# Side-chain requirements for a minibinder against a LysR-type helix-turn-helix domain

The binder covers a surface of short helices and adjoining loops on an HTH LysR-type domain-containing protein from Betaproteobacteria. This surface mixes exposed hydrophobic side chains with serines, a threonine and several basic residues. Every structure and binding outcome described here is a computational prediction rather than a measurement.

Target sequence: MRPRLPSLSALRAFEAAARLKSFKLAAEALSVSPTAISHQIRILEDSLSCVLFVRQTRKVDLSPEGELLYAATKEGFDCIAAGVERLRARQRSTVTLSATPAFTTKWLVAGTDNVDILFRLS

Starting binder, 92 residues: SDEEEEEELEDMDLTDIMWRLMDVFLEEQGELSEEDEEFFDEAIELFFDEGDERRVLELMERFIEEKLEERIGPRMRRRLRRILRMVRRRLQ

Computed backbone of the complex, before any changes:
């Protein structure tokens, strides 16, 4: 049985705020308000019964529990993002098959992530 | 009691006071108006991104004072007055 997790949106808000070191930037990245970011983090802290951010002189910083959770959530969300990107790249690779003129016998690679990778039947 | 609640507020850090203030609005009115959300956005940015606790306290004081002049229920008024007293003590 998979362990029960806090809200994924709360974990996402926390990871973004920790990574960007700014509630404003996290809010922008997730297209929500700073208030929404902060509320999600409060829900997360209550759920885990711990403090994740501590105040330093000029900047908010992570508690030891926050550092542990940030490392875990960063790794987890990076893994999920990589899986999603592999799926998107696969779909891009298959789009052009039947309408493309035959050419030569080679694979083509453009220099961007939006690259039309052409597989040729020849 | 009121005395135990007041002592709890005096021991709370500013983050917890801001959450308690937000709870008053969510519990008494059900939601934040756009104008109220803009206040909390500014307070959160001042506290977490800039670390300017005194400006947060000054902003909270003015916001609560303005809300106490509005037509609000007696329970919300009581809760806001408790928070205002805590904010003013920290400004001293």
């Amino acid at each position: 049985m998979r362990p029960r997790l806090p809200s994924l949106s709360a974990l996402r808000a926390f990871e973004a705020a920790a990574r960007l070191k700014s509630f404003k930037l996290a809010a922008e990245a997730l297209s929500v308000s700073p208030t929404a970011i902060s509320h999600q983090i409060r829900i997360l802290e209550d759920s885990l019964s711990c403090v994740l951010f501590v105040r330093q002189t000029r900047k908010v910083d992570l508690s030891p529990e926050g550092e542990l959770l940030y490392a875990a959530t960063k790794e987890g969300f990076d893994c999920i993002a990589a899986g999603v990107e592999r799926l998107r790249a696969r779909q891009r690779s298959t789009v052009t098959l039947s309408a493309t003129p035959a050419f030569t016998t080679k694979w083509l690679v453009a220099g961007t992530d939006n690259v039309d990778i052409l597989f040729r039947l020849s | 009691s009121d005395e135990e609640e007041e002592e709890e507020l005096e021991d709370m850090d500013l983050t917890d006071i801001m959450w308690r203030l937000m709870d008053v609005f969510l519990e008494e009115q059900g939601e934040l108006s756009e104008e109220d959300e803009e206040f909390f956005d500014e307070a959160i940015e001042l506290f977490f991104d800039e670390g300017d606790e005194r400006r947060v306290l000054e902003l909270m004081e003015r916001f609560i004072e303005e809300k106490l002049e509005e037509r609000i229920g007696p329970r919300m008024r009581r809760r806001l007055r408790r928070i205002l007293r805590m904010v003013r003590r920290r400004l001293q």

Substitutions are always in the binder, and target residues are identified as such. Each mutant is built from and compared with the template, the best design so far.

## 1. Positions 19, 44, 51 and 53

The first mutant combines W19S, I44Y, G51Y and E53D. In the template, W19 rests on target S38 and R42, and I44 on target F23, P34, T35 and S38. G51 grazes target R55, with which E53 forms a salt bridge.

The mutant ranks far lower and has no reliable binding pose. Tyrosine may be too large for the enclosed position 44, although the substitutions cannot be judged separately.

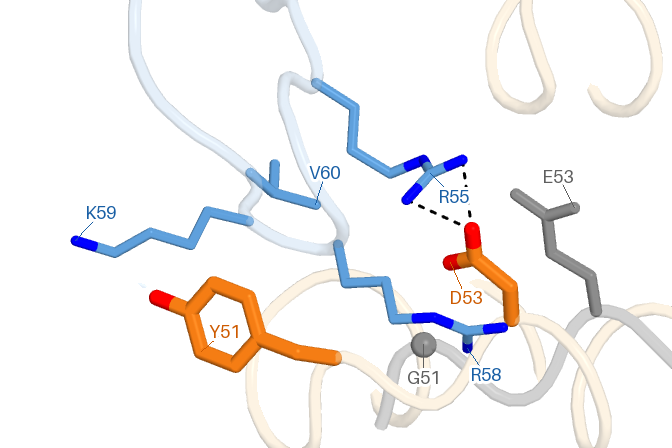
G51Y and E53D near target R55, R58, K59 and V60, with old side chains gray, new ones orange and target residues blue. Each close-up shows one of several predicted models, with close polar atoms joined by dashes; only those that persist from model to model count as bonds in the text.

## 2. Positions 19, 44, 47 and 53

W19N, I44N, F47Q and E53Y revisit three of those positions and add F47, which lies against target R55.

By the model, this mutant is much less likely to bind, and its placement is uncertain. Exchanging three hydrophobic side chains for polar amides plausibly removes too much nonpolar contact.

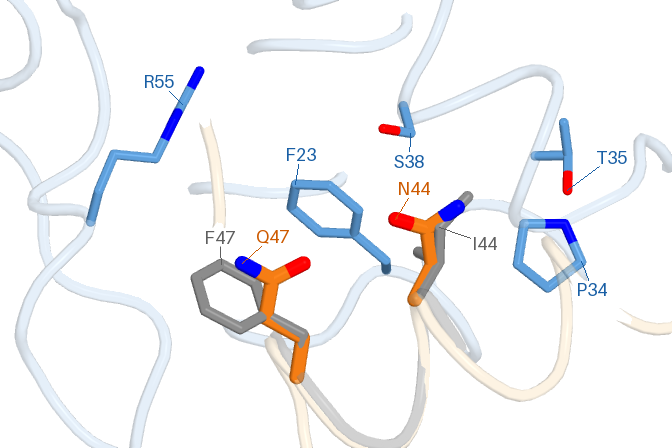
I44N and F47Q with target F23, P34, T35, S38 and R55.

## 3. Positions 23, 41, 48 and 50

The substitutions are D23E, D41E, F48Y and E50R. D23 pairs with target R42, while D41 lies on target P34 and hydrogen-bonds to the backbone and side chain of target T35. F48 contacts target F23 and V60, and E50 only brushes target R58.

The combination is predicted to be strongly deleterious, and no dependable pose emerges. Lengthening residue 41 could upset its closely spaced hydrogen bonds.

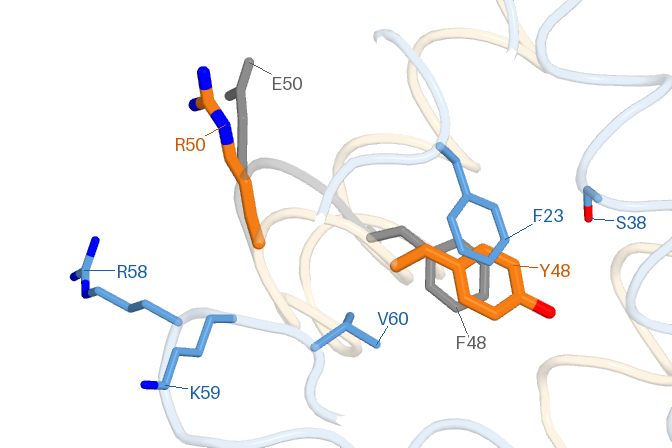
F48Y and E50R beside target F23, R58 and V60.

## 4. Positions 41, 47, 48 and 53

D41E and F48Y recur, now with F47N and E53Y at two positions that contact target R55.

Affinity is expected to fall sharply, again without a credible pose. The substitutions shared with mutant 3 are natural suspects, since one alters a hydrogen-bond network and the other adds a hydroxyl to a hydrophobic contact.

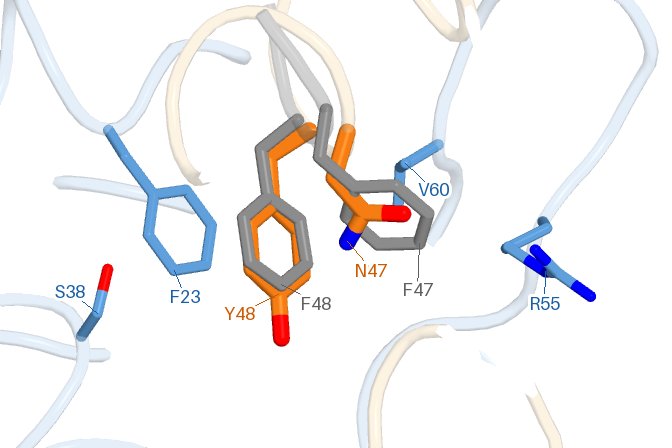
F48Y and F47N with target F23, R55 and V60.

## 5. Positions 45 and 48

E45I changes a residue lying against target K24 and P34, and F48W enlarges the ring that meets target F23 and V60.

The pair is predicted to stabilize the complex greatly, and this mutant becomes the template. I45 keeps the same neighbors, presumably suiting the proline ring and the lysine's aliphatic stem better than glutamate does. W48 retains target F23 and exchanges target V60 for F53 and R55. Either substitution, or both, could supply the gain.

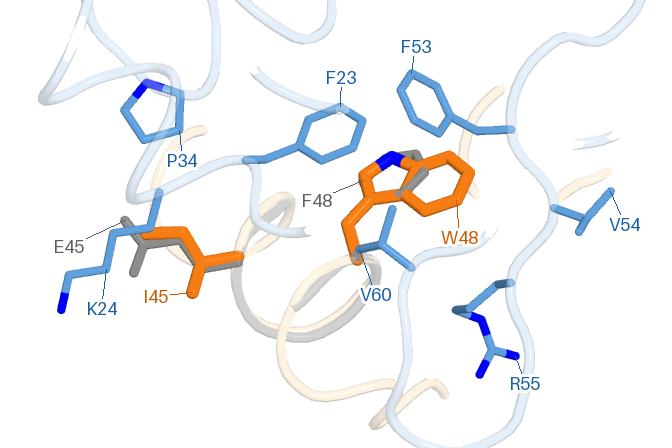
F48W and E45I among target F23, K24, P34, F53, R55 and V60.

## 6. Positions 37, 44, 45 and 47

This mutant carries E37D, I44K, I45L and F47Y. E37 hydrogen-bonds to target S33, both isoleucines touch target P34, and F47 leans on target R55.

It ranks far below the template, and the model cannot place it with confidence. Burying a lysine charge beside target F23 and P34 is a likely cause.

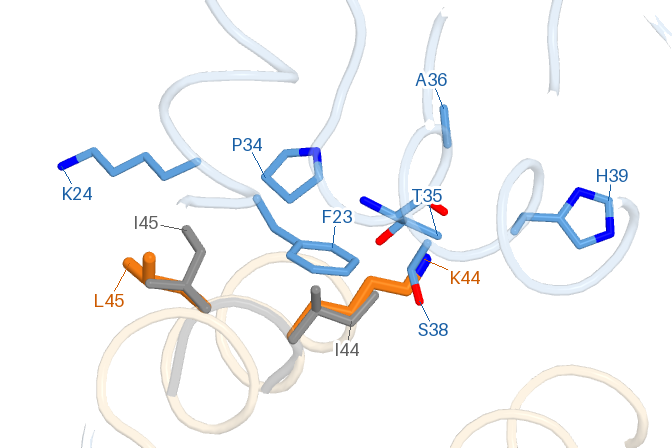
I44K and I45L, overlaid on the template's pose, near target F23, K24, P34 and S38.

## 7. Positions 15, 19, 22 and 73

T15Y and G73S alter residues with no persistent target contact. They accompany W19S, which removes a ring from target S38, H39 and R42, and M22I, at a contact with target T35.

The mutant is expected to enhance affinity and is carried forward. Y15 packs against target R55 and binder D16 gains a salt bridge to it, as F47, G51 and E53 lose their hold on that arginine. S19 keeps only target R42, I22 scarcely reaches target T35, and S73 makes no lasting contact. The benefit may come from helix 2 taking over the arginine.

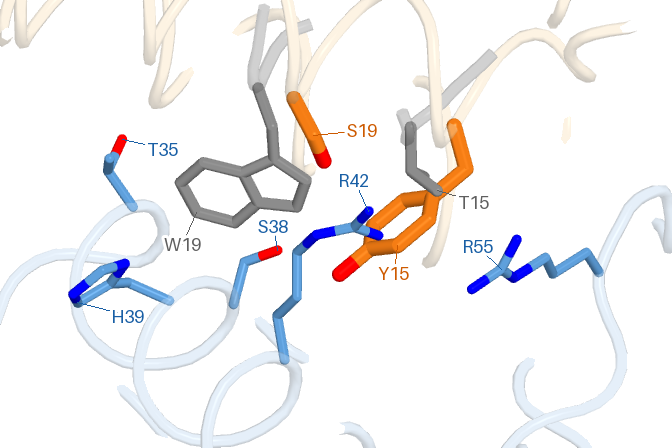
W19S and T15Y with target S38, H39, R42 and R55.

## 8. Positions 19 and 48

S19W and W48F restore two starting residues. In the template, S19 touches target R42, and W48 touches target F23, F53 and R55.

The change is predicted to be neutral, so the template stands. W19 regains target S38 and H39, hydrogen-bonding to the serine, while F48 contacts only target F23. A gain at one site may offset a loss at the other, or both may matter little.

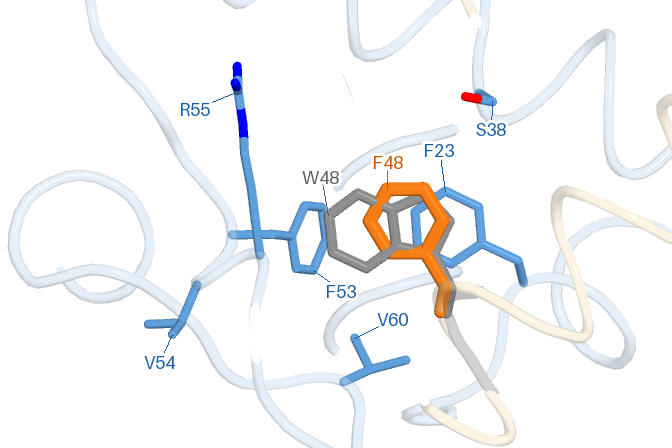
W48F beside target F23, F53 and R55.

## 9. Positions 15, 45, 56 and 70

Y15R and I45M replace residues that pack on target R55 and on target K24 and P34, respectively. V56A and E70Q affect positions without stable target contacts.

The ranking is essentially unchanged, and the template is kept. R15 forms a salt bridge with target E45 and a hydrogen bond to the backbone of target F53, perhaps compensating for the lost bridge between binder D16 and target R55. M45 preserves the isoleucine's contacts.

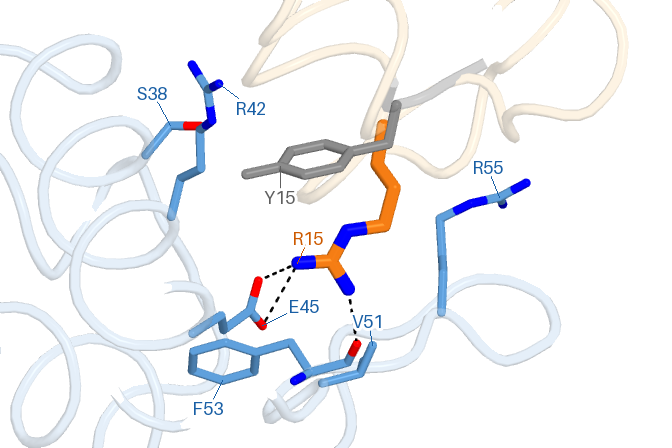
Y15R among target R42, E45, F53 and R55.

## 10. Positions 13, 47, 49 and 53

Here the substitutions are D13S, F47N, D49E and E53D. D13 forms a salt bridge with target R55, while F47 and E53 lightly touch target R55 and Q56, respectively. D49 hydrogen-bonds to target S22 and the backbone of target F23 and K24.

The model makes binding far less likely. E49 keeps the aspartate's bonds, and N47 and D53 both engage target R55, but binder residues 13, 15 and 16 all release it. That loss may contribute, as may the separation of I44 from target P34.

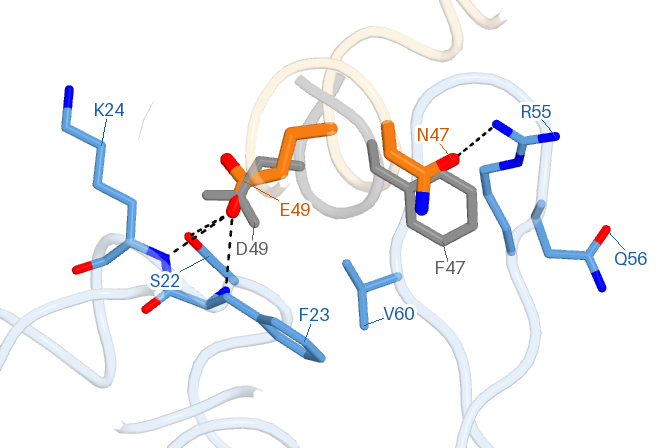
D49E and F47N with target S22, F23, K24 and R55.

## 11. Positions 41 and 53

D41E lengthens the aspartate bonded to target T35, and E53R reverses a charge at the edge of target Q56.

Together they are predicted to destabilize the complex severely. E41 touches target S33 and P34 but retains only its own backbone's hydrogen bond to target T35. R53 bonds to the backbone of target R55 and packs on target Q56. Aspartate's shorter reach appears important, consistent with mutants 3 and 4, though added positive charge near a basic loop could also contribute.

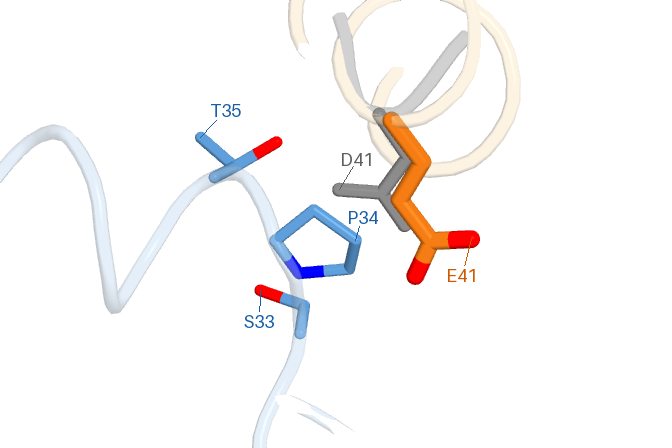
D41E beside target S33, P34 and T35.

## 12. Positions 19, 41, 48 and 51

S19K, D41L, W48L and G51S alter, in turn, the contact with target R42, the bonds to target T35, the aromatic packing on target F23 and a faint contact with target T57 and R58.

A large reduction in affinity is expected, and the pose is unresolved. Leucine can reproduce neither the side-chain hydrogen bonds of D41 nor the broad face of W48, which may explain the result.

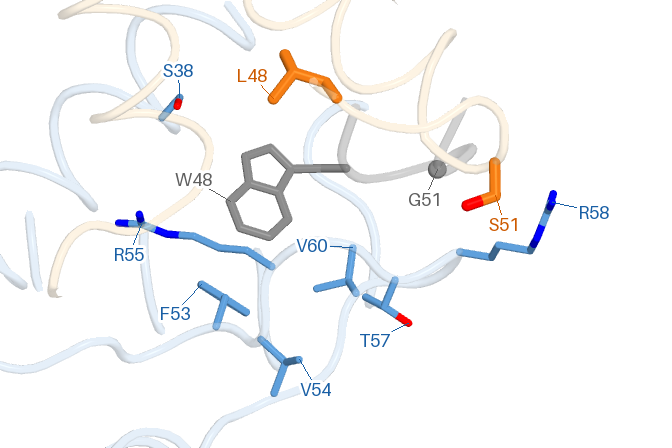
W48L and G51S, overlaid on the template's pose, near target F53, R55, T57 and R58.

## 13. Positions 47, 49, 51 and 53

F47Y, G51Y and E53T change residues that skim the target loop from R55 to R58. D49Y replaces the carboxylate bonded to target S22, F23 and K24.

This mutant ranks much lower. Y47, Y51 and T53 all engage target R55, which binder Y15 and D16 relinquish. Y49 keeps target S22 but loses the backbone bonds, and I44 leaves target F23. The new loop contacts apparently cannot repay these losses.

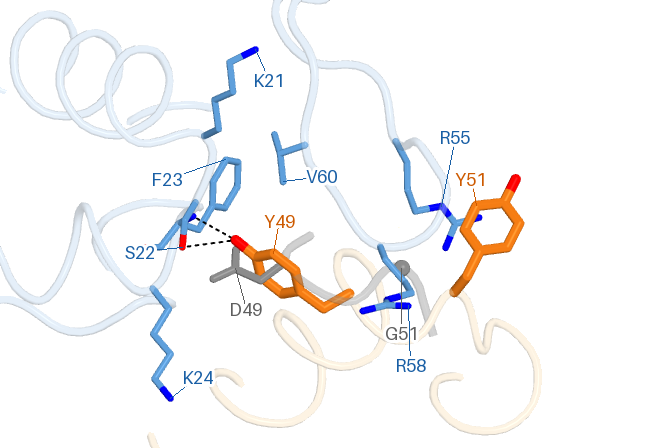
D49Y and G51Y with target S22, F23, K24, R55 and R58.

## 14. Positions 2, 19, 32 and 45

D2E, S19G, L32I and I45M are made together. D2 has no regular target partner, S19 touches target R42, L32 grazes target T35, and I45 rests on target K24 and P34.

The set is predicted to be deleterious, though less so than the preceding mutant. G19 nearly loses target R42, I32 leaves target T35, and M45 keeps its partners. Since I45M also appears in neutral mutant 9, a helix-weakening glycine seems the likelier cause.

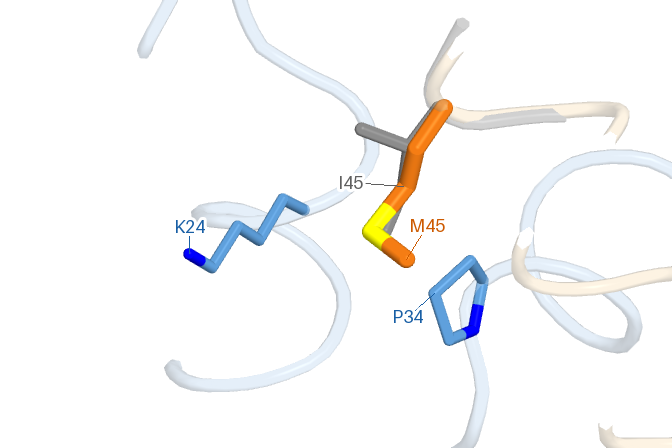
I45M against target K24 and P34.

## 15. Positions 23, 32, 40 and 47

This mutant combines D23R, L32I, F40L and F47Y. D23 has no steady partner in this template, F40 packs on target T35, and L32 and F47 barely reach target T35 and R55, respectively.

By the model it is more likely to bind, and it becomes the template. R23 forms a salt bridge with target D46, Y47 packs on and hydrogen-bonds to target R55, and L40 stays on target T35. Binder Y15, I22 and L26 gain contacts with target E45, T35 and H39, respectively, while D16 leaves target R55. The added polar pairings plausibly help, although F47Y also occurs in the much lower-ranked mutants 6 and 13.

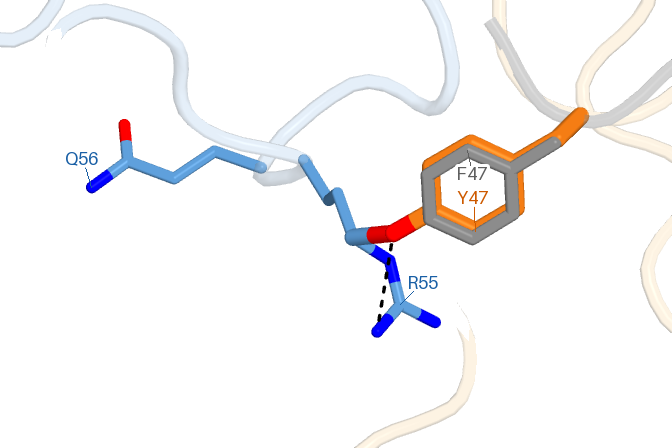
F47Y beside target R55 and Q56.

## 16. Positions 15, 16, 44 and 49

The substitutions are Y15N, D16W, I44L and D49H. Y15 packs on target R42 and bonds to target E45, and D16 pairs with target R42. I44 contacts target F23, P34 and S38, while D49 binds target S22 through K24.

The complex is predicted to be greatly destabilized, with no trustworthy pose. Removing two interacting carboxylates while reshaping a central hydrophobic contact probably disturbs too much at once.

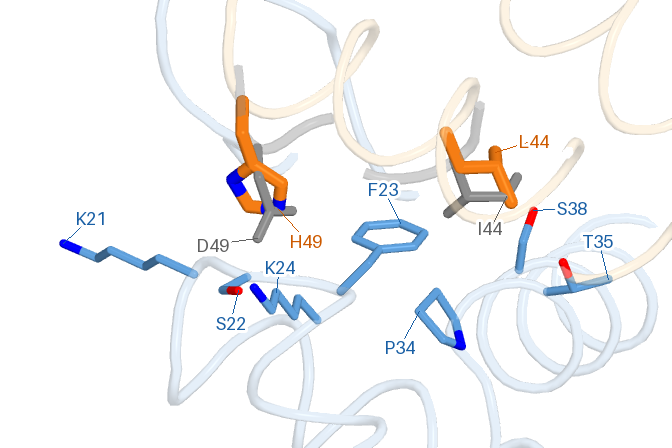
D49H and I44L with target S22, F23, K24, P34 and S38.

## What the target wants from a binder

Mutant 15 is the best design overall. It accumulates the substitutions of mutants 5, 7 and 15, ranks far above the start and has a confidently predicted interface.

Final sequence: SDEEEEEELEDMDLYDIMSRLIRVFLEEQGEISEEDEEFLDEAIILYWDEGDERRVLELMERFIEEKLEERISPRMRRRLRRILRMVRRRLQ

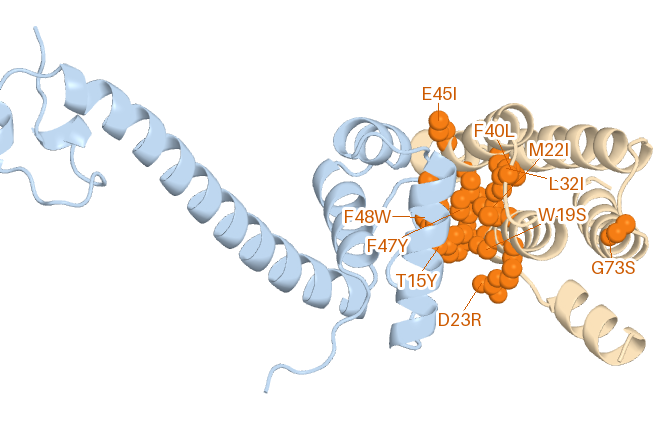
The final complex, with the target pale blue, the binder pale orange and side chains that differ from the start as orange spheres.

The predictions favor an interface centered on binder helix 3. Aspartates at 41 and 49 bond to the target's backbone and hydroxyls around T35 and S22. Between them, I44 and a hydrophobic residue at 45 cover target P34, and an aromatic residue at 48, tryptophan in the best design, meets target F23.

Around this center, the models favor polar complementarity. Binder D13, Y47 and E53 engage target R55, while Y15, D16 and S19 surround target R42. Binder R23 pairs with target D46, and Y15 bonds to target E45. Position 15 appears to accept arginine too, and position 19 tryptophan.

The predictions argue against replacing D41, I44 or D49, since every mutant doing so ranks far lower. The same holds for E53, although its contacts vary between templates. Nonaromatic residues at 47 or 48 and glycine at 19 also appear only in lower-ranked mutants. Because every mutant carries several substitutions, these preferences remain inferences from combinations.